Interviewer: This site asks a binder to satisfy an exposed strand edge, cover hydrophobic side chains and accommodate a cluster of charges. It belongs to a histidine kinase/HSP90-like ATPase domain-containing protein from an Acidimicrobiaceae bacterium.

The target is: MTQTEKIQLTLPAGAQYEEVAQTTIAHLAIRRGFTLKEVEDLRLIMAETTKLLLGSSEGNESLHLSYEVSKEELKLEAHLEEFEDNPLAERDLEHFKEVVGDLLDSFVIDNGNNHICLTKLRLDKET

The starting 80-residue minibinder is: QTIEIKFRMSPTKESRKAFKKLKKFIKSFSDYAHVSVVADDDDWVVVAKFPASSLGDNAPAVFLIINFFILAYEFFRRRR

Modelled complex:
């Protein structure tokens, strides 16, 4: 039975803390044996995720990040905690998908709640 | 504004030992952080919480402390 563990991080919604989110995902991925390329992709994914969410921010919200990590995958859920019910701009969503869509194994964006859920599988070539 | 990190695991004999060690480690930073352990939805959660101002609005310091807690979490988790 695989036990999935979760780390949850709450940061002020500000650009100065985006690096904390990125280093956290990189740290967790390294500990699970993701390759350096995959770790760098996850940093880019995290950066684009926070950029998308903070683009709808008034600056006083909290950024909630949930990292679910197992031996074979990393799942991220991200959202702002106190936001108006305003959809993300289609232009911003298309930019996000263009930059990171091919780097992810799956993602779901809930425009009505500004929630982003994504999954990166670890590729392990043992042969 | 508040910075918070939560470490969640399903309760087992091994995770109980790991979480006790993690709580003790994080509590050694008590000048900066409030530490608690709570039961939430059948899981145990170690919570470390500190005002952003307690680190002088210093994002690199937040980065270092958060990653240090993650390192400790990963170390104790793997120790069985």
């Amino acid at each position: 039975m695989t036990q999935t563990e979760k780390i949850q991080l709450t940061l002020p919604a500000g650009a100065q803390y985006e690096e904390v989110a990125q280093t956290t995902i990189a740290h967790l991925a390294i500990r699970r044996g993701f390759t350096l390329k995959e770790v760098e992709d996850l940093r880019l994914i995290m950066a684009e995720t926070t950029k998308l969410l903070l683009g709808s921010s008034e600056g006083n919200e909290s950024l909630h990040l949930s990292y679910e990590v197992s031996k074979e995958e990393l799942k991220l859920e991200a959202h702002l905690e106190e936001f108006e019910d305003n959809p993300l701009a289609e232009r911003d969503l298309e930019h996000f998908k263009e930059v990171v869509g091919d780097l992810l194994d799956s993602f779901v964006i809930d425009n009505g709640n500004n929630h982003i859920c994504l999954t990166k599988l670890r590729l392990d070539k043992e042969t | 504004q508040t910075i918070e990190i939560k470490f969640r695991m399903s309760p087992t004999k091994e995770s109980r030992k790991a979480f006790k060690k993690l709580k003790k480690f994080i509590k050694s930073f008590s000048d900066y952080a409030h530490v608690s352990v709570v039961a939430d939805d059948d899981d145990w959660v170690v919570v470390a919480k500190f005002p952003a101002s307690s680190l002088g609005d210093n994002a690199p310091a937040v980065f270092l402390i958060i990653n240090f807690f993650i390192l400790a979490y990963e170390f104790f988790r793997r120790r069985r």

How do they meet?

Designer: The binder's first strand pairs with that edge, while its third helix lies along a target helix. All structures and binding outcomes here are predictions, with no measurements behind them.

Interviewer: What does A59P+F63L do?

Designer: In the third helix, Ala59 touches target Gln16 and Tyr17, and Phe63 touches target Thr23. Predicted binding is improved, making this the working design. Pro59 keeps alanine's partners, while Leu63 adds target Glu19 and Val20. Leucine may fit the helical surface better, though neither mutation is tested alone.

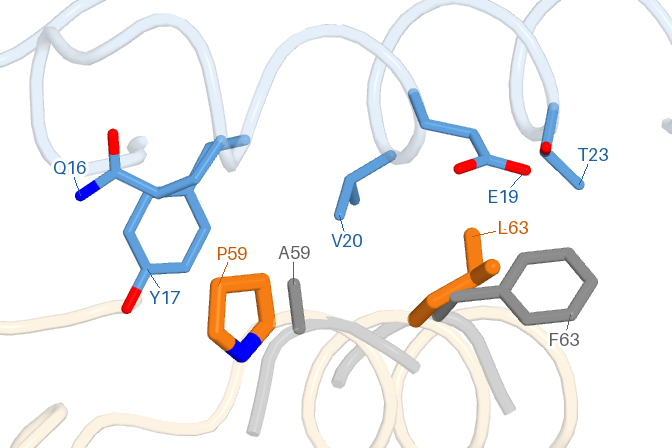
A59P+F63L near target Gln16, Tyr17 and Thr23, with old side chains gray, new ones orange and target residues blue. Here and below, any dashes link polar atoms that lie close in one sampled model; the description keeps to bonds found in a majority of the models.

Interviewer: And L71E+R77L?

Designer: Leu71 grazes target His27 and Arg31; Arg77, just past the helix, forms a salt bridge with target Glu5. The mutant underperforms in silico. Glu71 gains a bridge to target Arg31, but Leu77 has no lasting partner, a loss that may outweigh the gain.

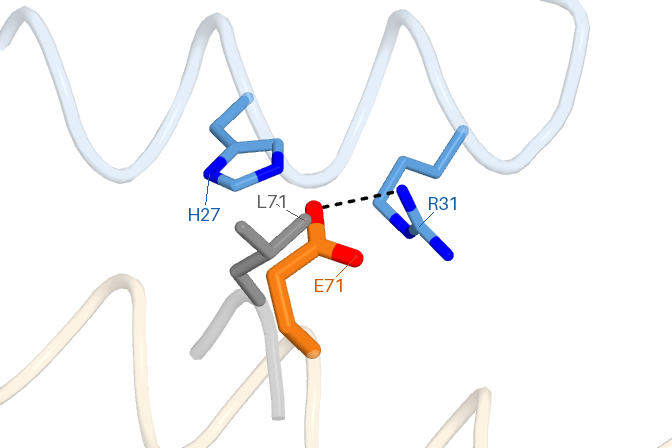
L71E beside target His27 and Arg31.

Interviewer: What about E74Q?

Designer: Glu74, late in the third helix, rests against target Arg31 and pairs with target Arg32. Predicted binding is essentially unchanged, so glutamate stays. Gln74 hydrogen-bonds to target His27, perhaps offsetting the lost salt bridge.

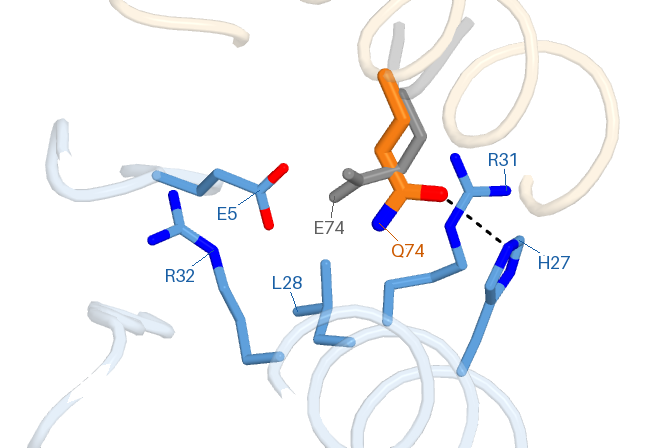
E74Q among target His27, Arg31 and Arg32.

Interviewer: How does I3L+P59V fare?

Designer: Ile3, on the first strand, contacts target Pro12, and Pro59 meets target Gln16 and Tyr17. The modelled interface deteriorates sharply. Leu3 shifts to target Leu11, and binder Val59 and Val62 both lose target Tyr17. Uncovering that ring may be costly.

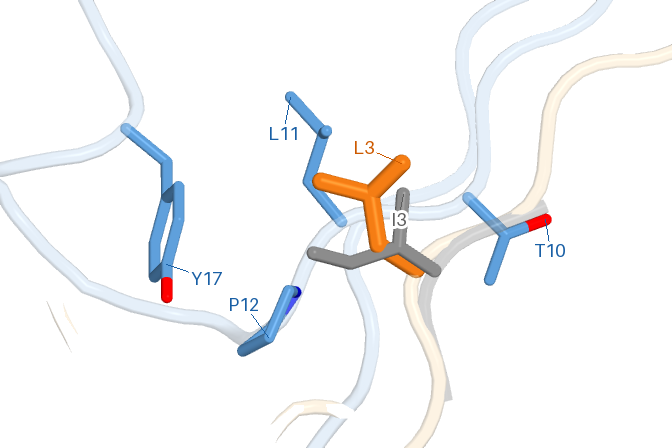
I3L near target Leu11, Pro12 and Tyr17.

Interviewer: And I70M+E74R?

Designer: Ile70 sits against target Thr24 and His27, while Glu74 bridges to target Arg32. This comes out far behind in the prediction. Met70 reaches more widely, but Arg74 puts positive charge beside target Arg31, and binder Arg8 loses its backbone pairing with target Lys6. Repulsion plausibly contributes.

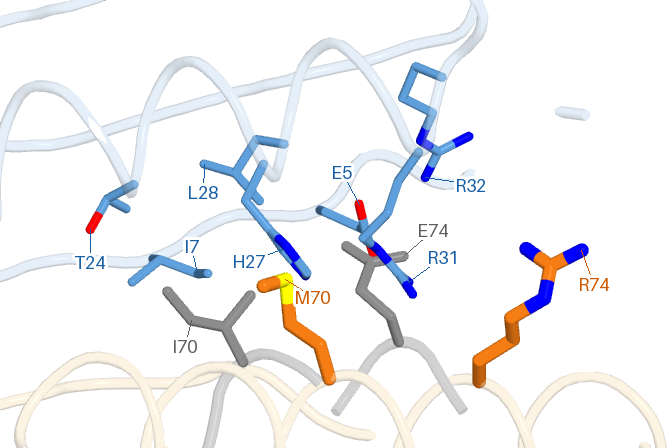
I70M+E74R with target His27, Leu28, Arg31 and Arg32.

Interviewer: What happens with R78Q?

Designer: Arg78, in the binder's tail, only brushes target Arg31. Predicted binding is greatly reduced. Gln78 makes no stable contact, and packing shifts at binder Ile5, Leu63 and Ile70. The local contacts don't explain so large an effect.

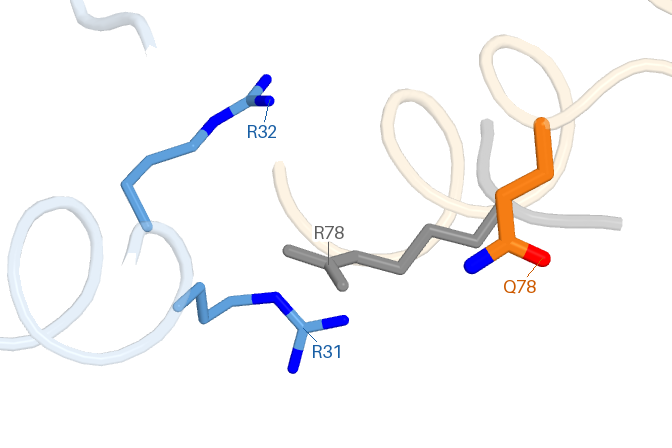
R78Q near target Arg31 and Arg32.

Interviewer: And with L71Q+Y73V?

Designer: Leu71 lies at the margin, whereas Tyr73, on the same helix, hydrogen-bonds to target Glu5 and covers target Ile7. The mutant is predicted to bind more weakly. Both new residues only skim the target, and binder Arg8 loses its strand pairing. Valine is probably too short to replace tyrosine, though Gln71 may share the blame.

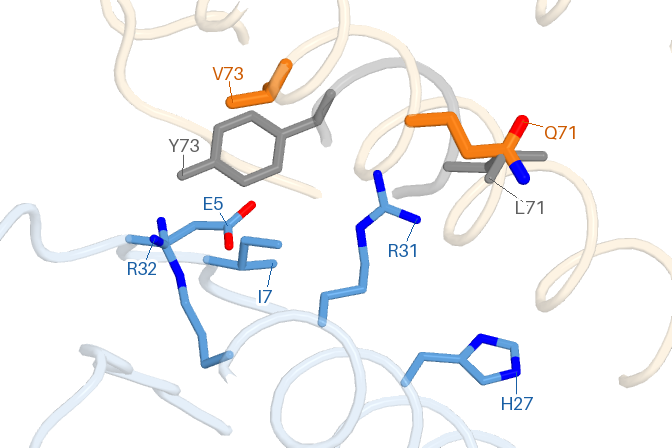
L71Q+Y73V with target Glu5, Ile7, His27 and Arg31.

Interviewer: What of E4K+I5L+L55Y?

Designer: On the first strand, Glu4 pairs its backbone with target Thr10, and Ile5 touches target Ile7 and Leu9. Leu55, in the second helix, has no regular partner. The mutant outperforms in silico and becomes the working design. Lys4 keeps the pairing and adds packing against target Thr10, Leu5 loosens, and Tyr55 reaches target Tyr17 and Val20. Binder Ile3 and Ala52 join that patch, although Arg8 loses its backbone pairing. Better hydrophobic coverage could explain the gain, but no mutation is isolated.

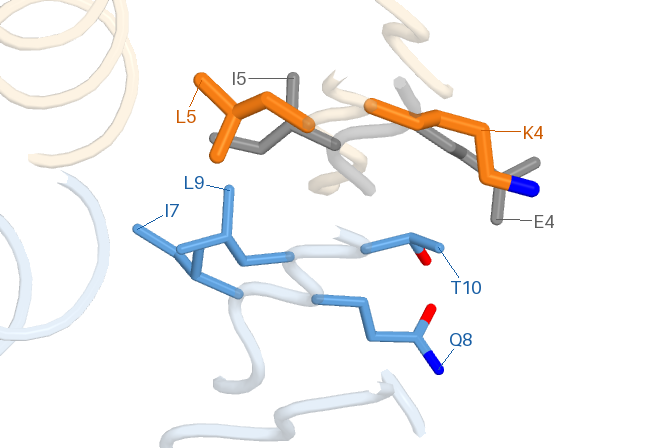
E4K+I5L along target Ile7, Gln8, Leu9 and Thr10.

Interviewer: How about E74Q+R77V?

Designer: Glu74 bridges to target Arg32, which Arg77 now also leans against despite their like charges. Predicted binding is reduced. Gln74 hydrogen-bonds to target Glu5 and His27, and Val77 meets target Gln3, but binder Phe7, Ile70 and Tyr73 lose contacts. Since E74Q is neutral in the earlier background, suspicion falls tentatively on valine.

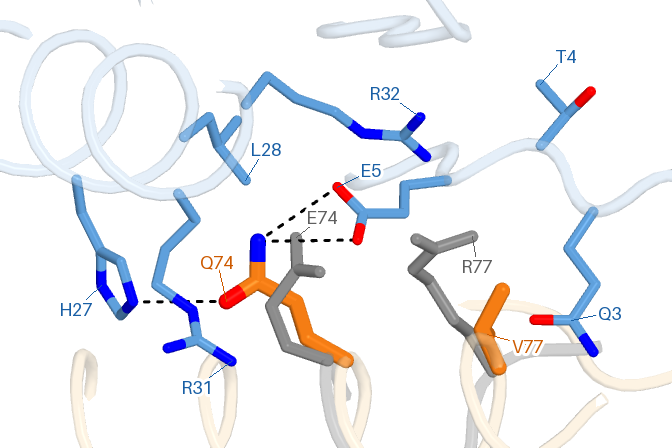
E74Q+R77V among target Gln3, Glu5, His27 and Arg32.

Interviewer: And G56L+R77V?

Designer: Gly56, in the second helix, has no consistent contact, and Arg77 lies against target Arg32. This falls behind in the prediction. Leu56 reaches target Gln16 and Tyr17, but Val77 holds nothing, and binder Tyr73 loses its hydrogen bond. Both R77V mutants lose that bond, suggesting arginine helps seat the helix end.

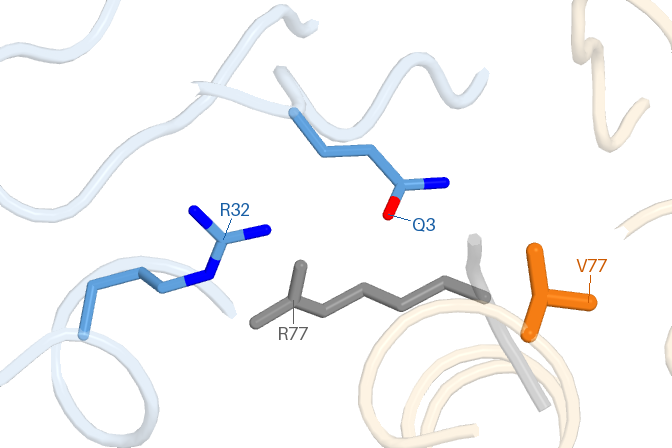
R77V near target Gln3 and Arg32.

Interviewer: What does I70L do?

Designer: Ile70 contacts target Thr24, His27 and Leu28. The modelled interface improves, and the mutation is carried forward. Leu70 exchanges target Leu28 for Ile7, spanning the target's helix and strand. Branching farther from the backbone may suit that groove, and leucine generally favors helices.

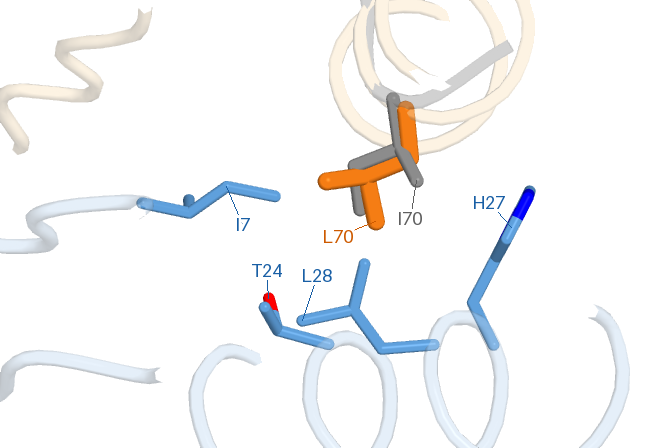
I70L among target Ile7, Thr24, His27 and Leu28.

Interviewer: And Y73D+E74D+R77Y?

Designer: Tyr73 covers target Ile7 and Leu28 and bonds to the backbone of target Glu5; Glu74 and Arg77 both engage target Arg32. Predicted binding drops steeply. Asp73 bridges to target Arg31 and Tyr77 finds new partners, but both aspartates sit near target Glu5. Repulsion and lost aromatic packing at position 73 probably outweigh the additions.

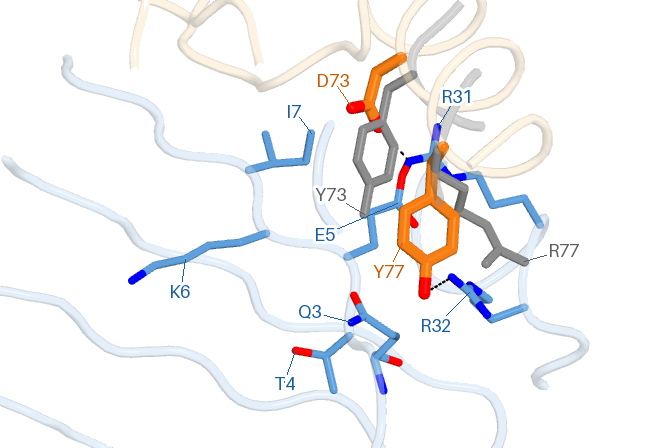
Y73D+R77Y with target Glu5, Ile7, Arg31 and Arg32.

Interviewer: How does L70I+Y73Q+R78F compare?

Designer: Leu70 and Tyr73 share target Ile7, while Arg78 grazes target Glu5. The mutant underperforms badly in silico. Ile70 retains leucine's partners, Gln73 loses target Leu28 and the hydrogen bond, and Phe78 finds no steady hold. Binder Glu74 switches its bridge to target Arg31. Each mutation could contribute, given the earlier results at these positions.

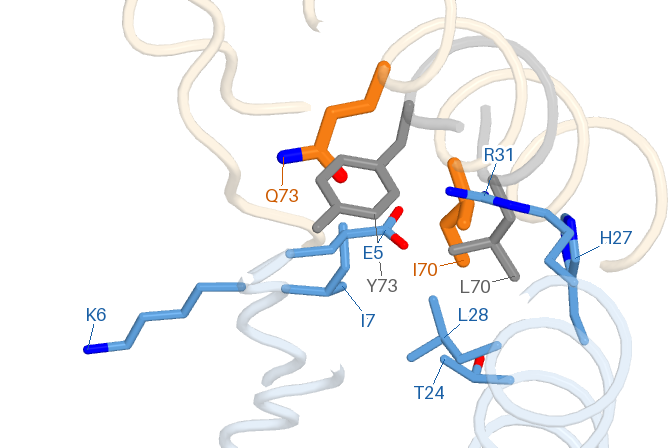
L70I+Y73Q with target Glu5, Ile7, His27 and Leu28.

Interviewer: What about S10L?

Designer: Ser10, in the loop after the first strand, has no persistent target contact by now. Predicted binding is reduced. Leu10 has none either, so the contacts offer no explanation; perhaps the loop prefers a small polar residue.

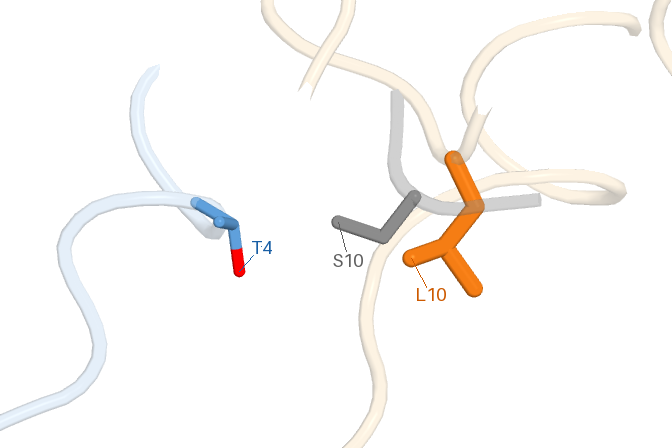
S10L near target Thr4.

Interviewer: And Q1G?

Designer: Gln1, at the binder's tip, lightly touches target Pro12. The prediction comes out about level, and glutamine stays. Gly1 makes similarly faint contact, suggesting this side chain matters little.

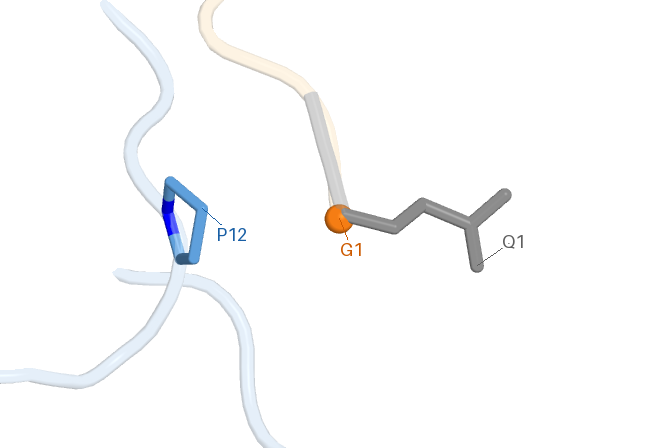
Q1G beside target Pro12.

Interviewer: What happens with R8K?

Designer: Arg8, on the first strand, now just skims target Gln3 and Thr4. The mutant is predicted to bind much more weakly. Lys8 brushes target Lys6, while distant binder Ile3 and Ala52 lose target Tyr17 and other contacts form nearby. The binder may shift as a whole, but local contacts don't explain the loss.

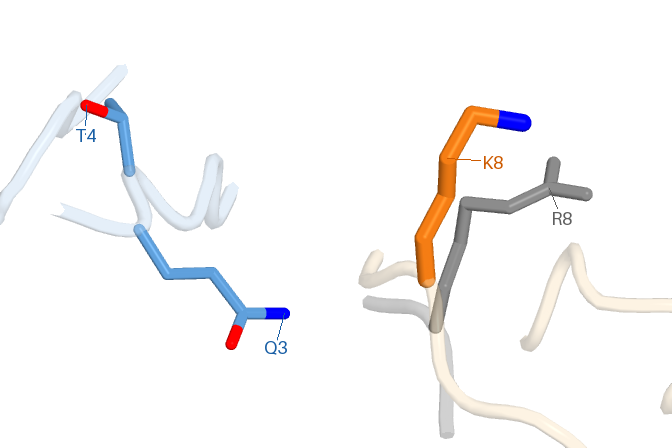
R8K near target Gln3 and Thr4.

Interviewer: And N67Q?

Designer: Asn67, midway along the third helix, hydrogen-bonds to target His27. Predicted binding is about the same, so asparagine remains. Gln67 instead rests against target Thr23, apparently an even trade.

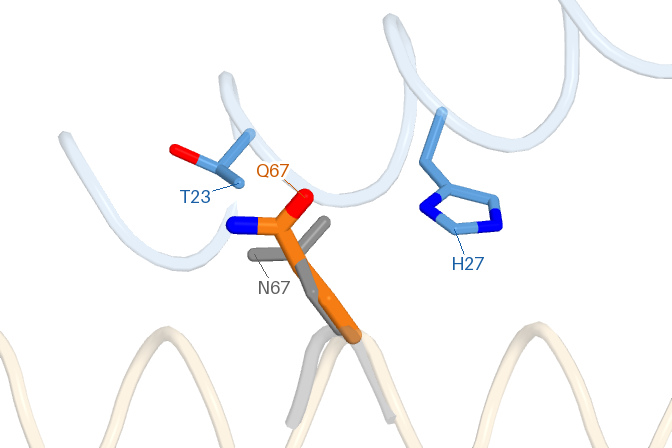
N67Q with target Thr23 and His27.

Interviewer: Which design is best overall?

Designer: The one carrying E4K+I5L+L55Y+A59P+F63L+I70L, which comes out far ahead of the start in the prediction, with a confidently modelled interface.

Its sequence is: QTIKLKFRMSPTKESRKAFKKLKKFIKSFSDYAHVSVVADDDDWVVVAKFPASSYGDNPPAVLLIINFFLLAYEFFRRRR

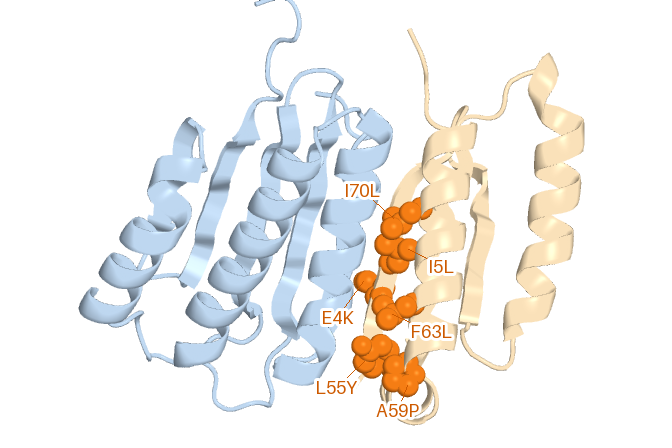
The final complex, with the target pale blue, the binder pale orange and side chains that differ from the start as orange spheres.

Interviewer: So what does this target want from a binder?

Designer: The predictions favor a paired strand flanked by hydrophobic packing. Binder Lys4 and Lys6 make backbone hydrogen bonds to target Thr10 and Gln8, and binder Phe7 covers target Ile7. The target's Tyr17 and Val20 patch takes aliphatic and aromatic side chains, supplied by binder Ile3, Ala52, Tyr55 and Leu63. Farther along the binder, the models prefer leucine at 70, a tyrosine at 73 that both packs and hydrogen-bonds, and glutamate at 74 facing the target's arginines, though glutamine there can be tolerated.

They also favor keeping binder Arg8, Ser10, Arg77 and Arg78, however modest their contacts look. The likely things to avoid, inferred from combined mutations, are positive charge at binder position 74, aspartates near target Glu5, and smaller side chains in place of binder Tyr73.